The target was a putative beta-lactamase-inhibitor-like PepSY-like domain-containing protein from Flavobacterium: MKTNFNLFTCLIAGLTFSLSANAQKTVITKTALPLKAQTFLKTHFTGQEPTYILEDKETFSKDYKVQFANNIEVEFDAKGNWEEVDGNHAEIPISIIPKNIVSYVKSNFANTIITKIDKGTWGYEVNLSNGLELEFNSKGNFIRIDK

The starting design was a 65-residue minibinder of three helices: SKRKEAMKAILRSRLKEVIYLFEKGEFKEAYKVMKILGKDAKDFNPDSEFYKQLKLATKVLKEML

Predicted starting complex, target first:
């Protein structure tokens, strides 16, 4: 139908345009974070105040990045689920890391610290101070060394 | 993260494929790719404006078949 052809073309043009749009980054206050993210910060970063918080809107996603004075960064998805804690070479708070992952690293990589953790539905990726990247499944069981 | 950037690249590639097939008049094949794109976009971020608009475009394309 001619009307449907024109409508589809307009919708696709809009989608194509949004692929070319720049990411929108804005500084926000802590209370503008999703409540789940606020709870996470209260639990694991007790008594620490962010130096700044960014809301990063993109075509496919919205994310939040929280920066602390000690250079630790935390990323959250649009619902406030944490996705990354990056210590920038410093040890991240152990309370964030699944206990079996902590135990595995201590048992198999003595004299290292965990400097970064990424989380998704696929599981966990952990960066060690010695440069290794370890992958674990969603249950926290070791899969492989990625580097 | 690397995983997020890889998924975004896949979504962009699928959209370009839909556009290519649609411009060739291959509406049935464009619809097949559109459904795959819709599933991947939903799994990546079901609340995005991209996914919401993609659902509407998919329904319109189905009506053209």
């Amino acid at each position: 139908m001619k009307t449907n052809f024109n409508l589809f073309t307009c919708l696709i043009a809009g989608l194509t345009f949004s692929l070319s749009a720049n990411a929108q980054k804005t500084v926000i206050t802590k209370t503008a974070l999703p409540l789940k993210a606020q709870t996470f910060l209260k639990t694991h970063f007790t008594g620490q105040e962010p130096t700044y918080i960014l809301e990063d809107k993109e075509t496919f996603s919205k994310d939040y990045k929280v920066q602390f004075a000690n250079n630790i960064e935390v990323e959250f998805d649009a619902k406030g689920n944490w996705e990354e804690v990056d210590g920038n070479h410093a040890e991240i708070p152990i309370s964030i890391i699944p206990k079996n992952i902590v135990s595995y690293v201590k048992s198999n990589f003595a004299n290292t610290i965990i400097t970064k953790i990424d989380k998704g539905t696929w599981g966990y990726e952990v960066n060690l101070s010695n440069g290794l990247e370890l992958e674990f499944n969603s249950k926290g069981n070791f899969i492989r060394i990625d580097k | 993260s690397k995983r997020k950037e890889a998924m975004k690249a896949i979504l962009r590639s699928r959209l370009k494929e839909v556009i290519y097939l649609f411009e060739k008049g291959e509406f049935k094949e464009a619809y097949k790719v559109m459904k795959i794109l819709g599933k991947d976009a939903k799994d990546f971020n079901p609340d995005s404006e991209f996914y919401k608009q993609l659902k509407l475009a998919t329904k319109v394309l189905k009506e053209m078949l």

The site had two faces. A largely hydrophobic target helix, bearing Phe5, Phe8, Leu11, Ile12, Leu15 and Leu19, lay against the binder's nonpolar side chains. Nearby strands offered acidic residues, including Glu58, Asp63, Glu83, Glu133 and Glu135, to the basic start of the binder's first helix, while loops presented Phe60 and Trp122. All structures and effects described here were computed, and none was confirmed by experiment.

Given histidine in place of the binder's Lys8, the model expected unaltered binding. The imidazole still lay against target Phe60 but lost the salt bridge to Glu58, while binder Lys4 gained one to Glu75, perhaps in compensation. The starting design remained the parent sequence, the best so far and the basis for further substitutions.

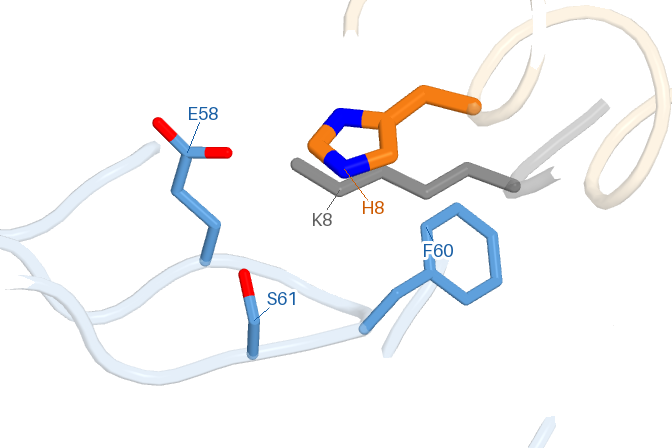
Histidine in place of Lys8 near target Glu58, Phe60 and Ser61, with the old side chain gray, the new one orange and target residues blue. Dashes in these pictures mark polar contacts in a single prediction; the text counts only contacts that most of the models share.

With asparagine in place of Glu63, the predicted grip was no tighter or looser. Either side chain only grazed target Asn4, so the charge probably mattered little, and Glu63 stayed.

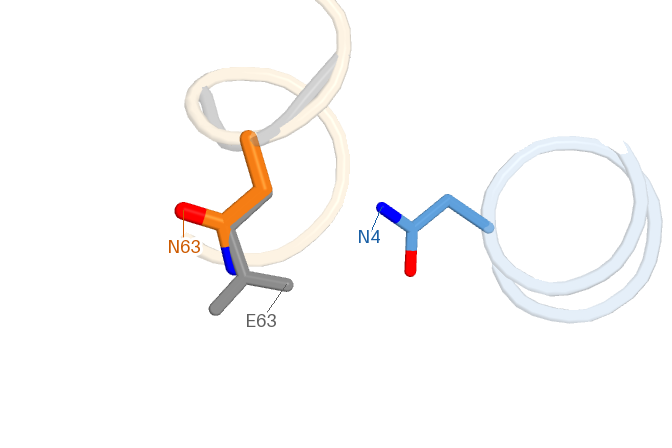
Asparagine in place of Glu63 beside target Asn4, with the old binder laid onto the new pose.

With lysine in place of Arg3 and leucine in place of Met64, computed affinity was maintained. Lysine preserved the contact with target Trp122 and the salt bridge to Glu135. Leucine rested on target Phe5 and Phe8, where methionine had met Asn4 and Phe5. Both substitutions conserved the original chemistry, and neither was retained.

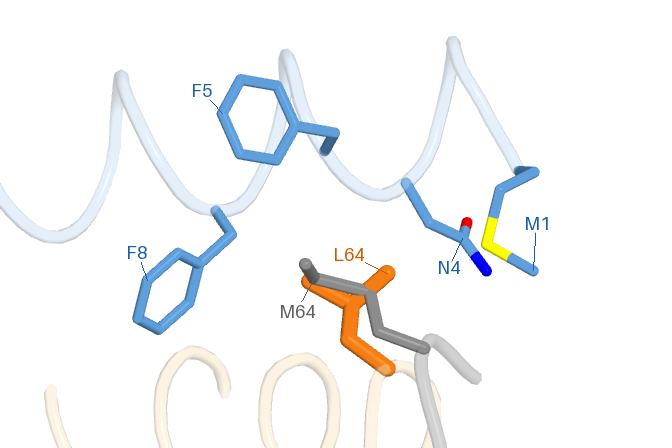
Leucine in place of Met64 among target Met1, Asn4, Phe5 and Phe8.

The predicted affinity conferred by tyrosine in place of Phe22 and glutamate in place of Asp47 equalled that of the parent sequence. Tyrosine stayed against target Phe8 and traded nonpolar contact with Phe5 for a hydrogen bond to its backbone. Glutamate lost aspartate's salt bridge to target Lys79. The pair was set aside.

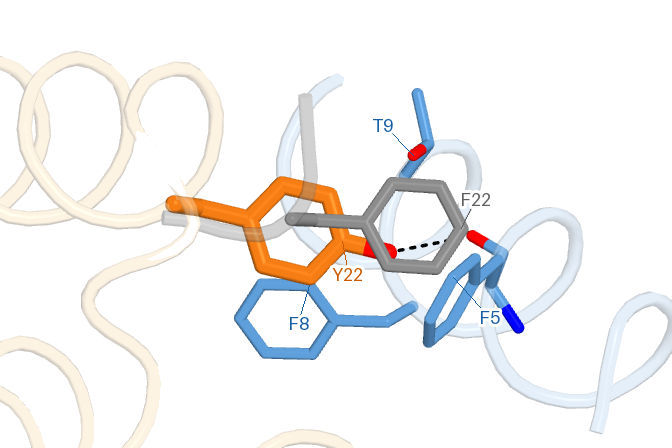
Tyrosine in place of Phe22 near target Phe5, Phe8 and Thr9.

Lysine in place of Arg3, now with glutamine in place of Lys4, did not move predicted binding. Lysine this time had no stable hold on target Trp122 or Glu135, and neutral glutamine merely brushed Asp63, forfeiting the salt bridges to it and Glu83. The contacts did not explain this tolerance, and the parent sequence stood.

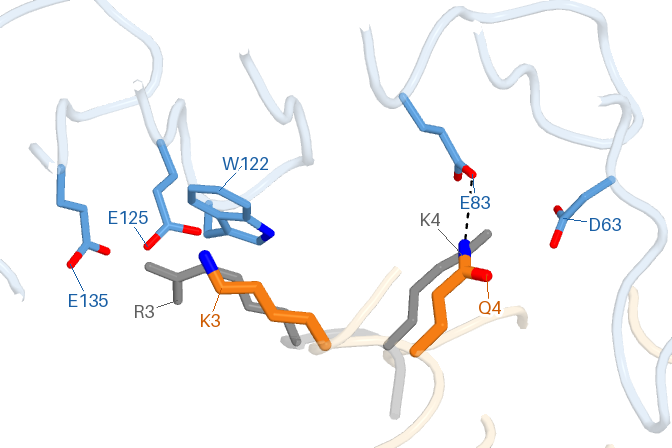
Glutamine in place of Lys4 and lysine in place of Arg3, with target Asp63, Glu83, Trp122, Glu125 and Glu135.

Given arginine in place of Glu5 and alanine in place of Phe50, the model expected improved binding. Arginine made no lasting contact but removed a negative charge from beside target Glu58. Phenylalanine had touched target Leu15, Leu19 and Phe60; alanine sat against Thr59 and Phe60, and binder Ala41 and Leu54 now reached Phe60 too. Less repulsion, more room for the target's loop, or both could have helped. This variant became the parent sequence.

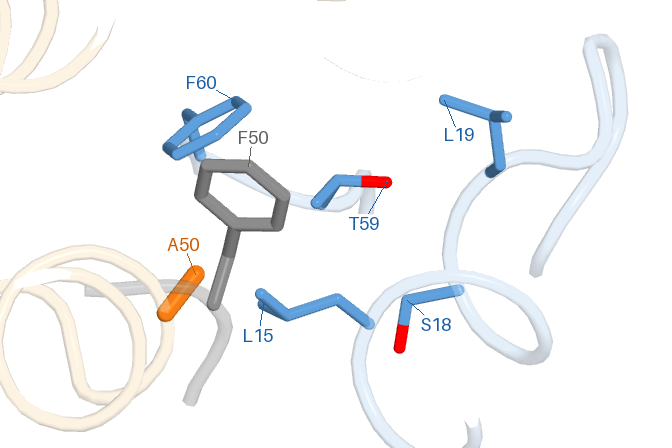
Alanine in place of Phe50 near target Leu15, Leu19, Thr59 and Phe60.

With methionine in place of Leu11 and glutamate in place of Asp47, the modelled grip was as before. Methionine took over leucine's nonpolar contact with target Phe60, and glutamate again failed to pair with Lys79, suggesting a dispensable salt bridge. Neither was kept.

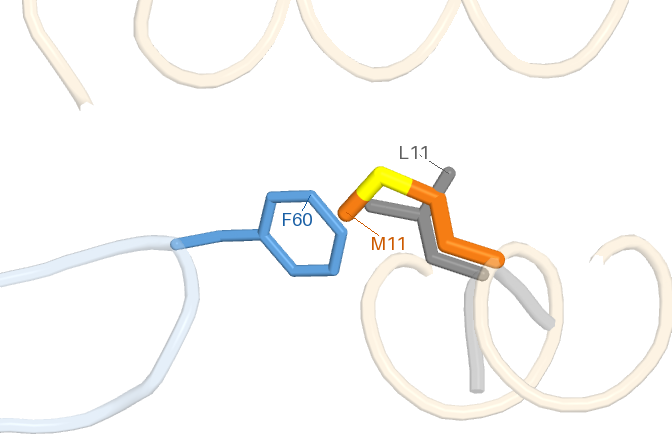
Methionine in place of Leu11 beside target Phe60.

With lysine in place of Leu11 and tyrosine in place of Phe27, predicted affinity decreased, and the model could not place the binder reliably. The old residues had rested on target Phe60 and Phe5, respectively. Burying a charge against Phe60 may have been costly, although the added hydroxyl could also have contributed. The variant was discarded.

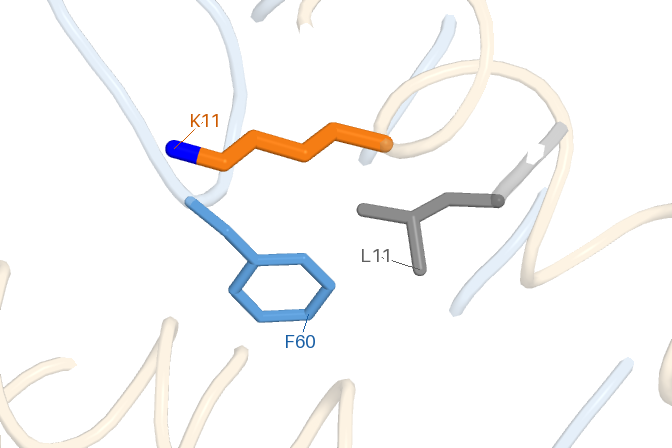
Lysine in place of Leu11, shown with target Phe60.

The computed affinity conferred by asparagine in place of Ser1 and leucine in place of Val60 exceeded that of the parent sequence. Asparagine kept serine's backbone hydrogen bond to target Glu84 and added a bond to the backbone of Glu83. Leucine met the same target residues as valine, Asn4, Leu7 and Phe8, perhaps filling the space more fully. Both were carried forward.

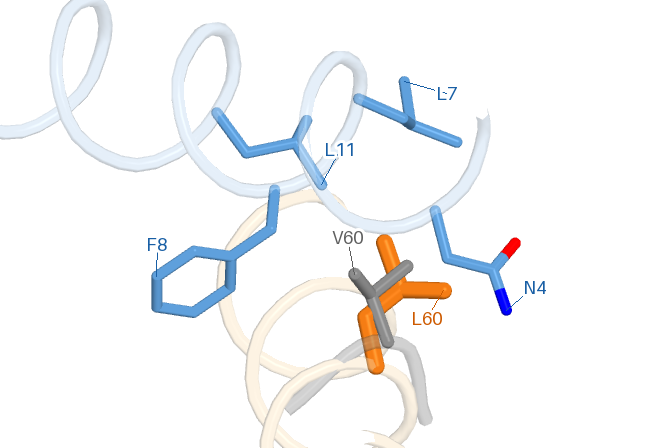
Leucine in place of Val60 among target Asn4, Leu7, Phe8 and Leu11.

Arginine in place of Lys4, on its own, improved predicted binding. Like lysine, it formed salt bridges with target Asp63 and Glu83, but its broad guanidinium group may have spanned the carboxylates better. Binder Asn1 also gained contact with target Asp118 and a hydrogen bond to the backbone of Lys119, while binder Lys8 let go of Glu58. Arg4 joined the parent sequence.

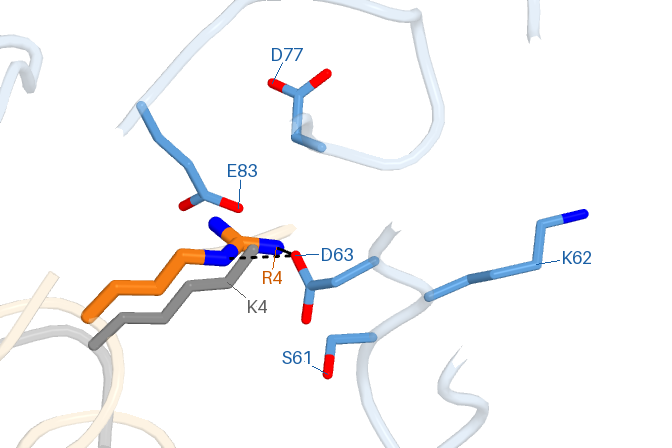
Arginine in place of Lys4 near target Asp63, Asp77 and Glu83.

Given serine back in place of Asn1, the model expected diminished binding. Serine bonded through its backbone to target Glu75 and Glu84, but lost the contact with Asp118 and the hydrogen bonds to the backbones of Glu83 and Lys119. This lone reversal showed that asparagine contributed in this setting, probably through its longer reach and amide group, and it stayed.

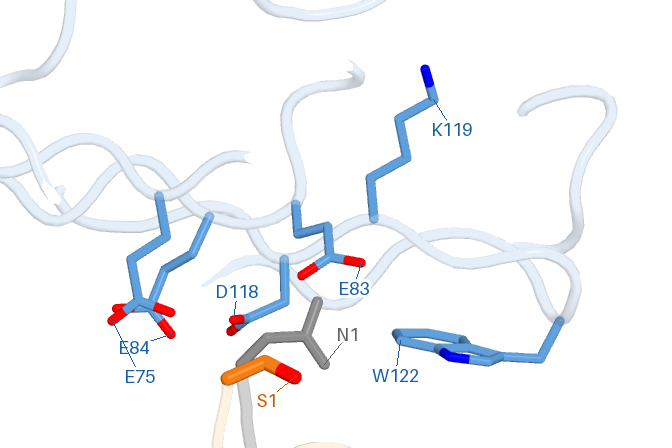
Serine in place of Asn1 near target Glu75, Glu83, Glu84, Asp118 and Lys119.

With leucine in place of Arg3 and methionine in place of Leu56, the predicted grip was far looser, and no dependable pose emerged. Arginine had lain against target Trp122 and paired with Glu135, while Leu56 had touched target Leu11. Since lysine had been tolerated at position 3 even without those contacts, losing the positive charge may have mattered more than losing a particular salt bridge. Methionine's share was unknown, and both were dropped.

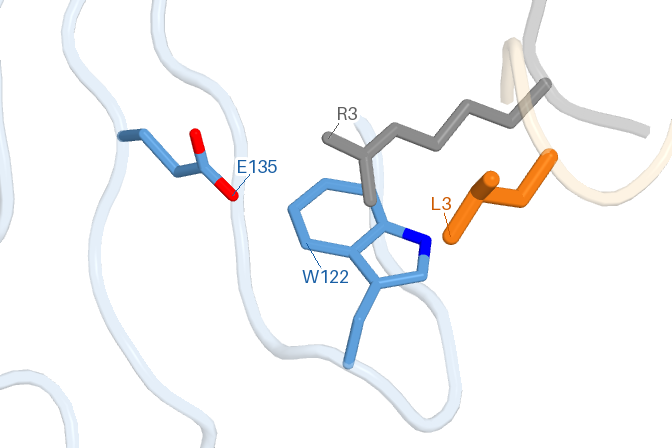
Leucine in place of Arg3, shown with target Trp122 and Glu135.

With leucine in place of Ala30 and glutamine in place of Met64, computed affinity increased. Leucine just reached target Phe8, where alanine had made no steady contact. Glutamine left methionine's place against target Phe5 and Phe8 and only skimmed Met1 and Asn4. Binder Phe22 and Met34 gained contacts with target Thr9 and Ile12, respectively, so the benefit may have come from a resettling along the helix. Both entered the parent sequence.

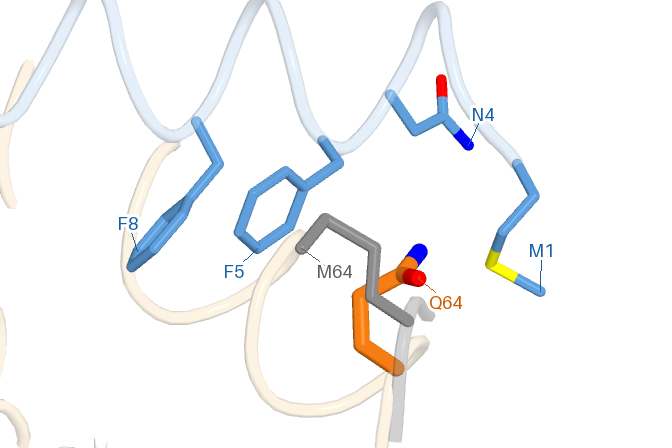
Glutamine in place of Met64 among target Met1, Asn4, Phe5 and Phe8.

The predicted affinity conferred by leucine in place of Gln64 matched that of the parent sequence. Contact with target Phe5 and Phe8 returned without benefit, hinting that the preceding gain owed more to Leu30. Gln64 remained.

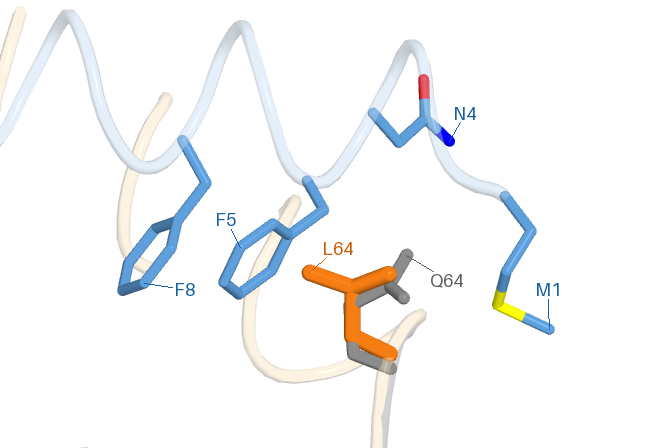
Leucine in place of Gln64 among target Met1, Asn4, Phe5 and Phe8.

Histidine in place of Arg4, with aspartate in place of Asn45, impaired modelled binding. The mostly neutral histidine offered target Asp63 and Glu83 hydrogen bonds instead of salt bridges. Aspartate lost asparagine's hydrogen bond to the backbone of target Phe60, and binder Phe44 and Ser48 also lost contact with that residue. Either substitution could have been responsible, and neither was kept.

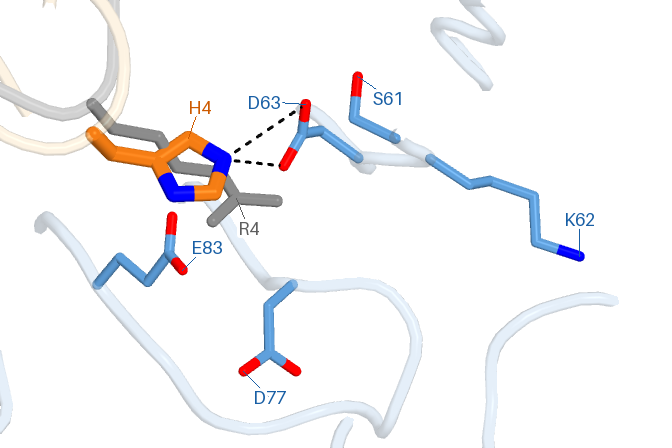
Histidine in place of Arg4 near target Asp63, Asp77 and Glu83.

Given arginine in place of Lys2 and tyrosine in place of Gln64, the model expected unchanged binding. Arginine reproduced lysine's salt bridges to target Glu125 and Glu133, and tyrosine leaned on Phe5, which glutamine had not. The parent sequence was left as it was.

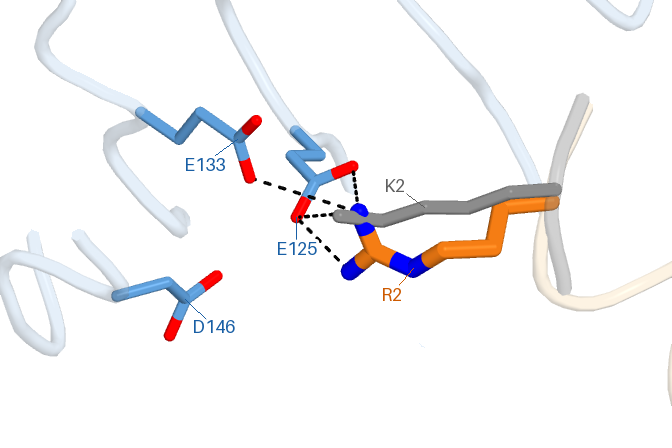
Arginine in place of Lys2 near target Glu125, Glu133 and Asp146.

The best design overall carried Asn1, Arg4, Arg5, Leu30, Ala50, Leu60 and Gln64, and had a confidently modelled interface with far better predicted binding than the start: NKRRRAMKAILRSRLKEVIYLFEKGEFKELYKVMKILGKDAKDFNPDSEAYKQLKLATKLLKEQL

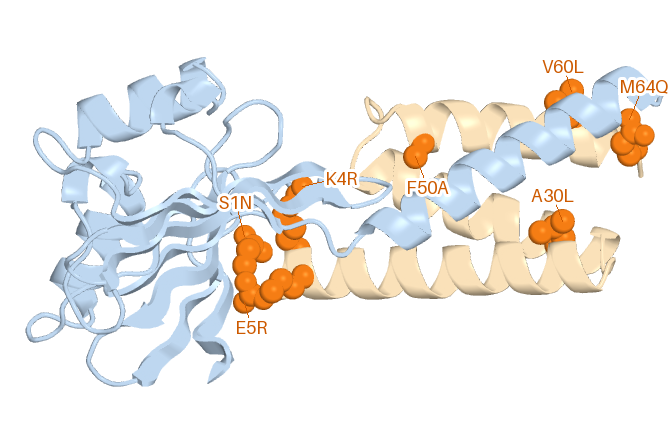
The final complex, with the target pale blue, the binder pale orange and side chains that differ from the start as orange spheres.

Against the target's acidic strands, the predictions favored asparagine at binder position 1 followed by a run of positive charge. Lysine or arginine served at positions 2 and 3, and arginine was preferred at 4, facing Asp63 and Glu83. Arg5, introduced together with Ala50, ultimately paired with target Glu75 and Glu84.

Elsewhere the predictions favored nonpolar surfaces. Binder Leu11, Leu37, Ala41, Phe44 and the small Ala50 surrounded target Phe60, whose backbone bonded to binder Asn45. Binder Leu15, Phe22, Phe27, Met34, Leu56, Ala57, Leu60 and Leu61 lined the target's helix, with Leu30 at the margin, while positions 47, 63 and 64 tolerated the alternatives tried. Serine at position 1 was best avoided. So, more tentatively because each was tried with a second substitution, were leucine at 3, histidine at 4, lysine at 11 and aspartate at 45.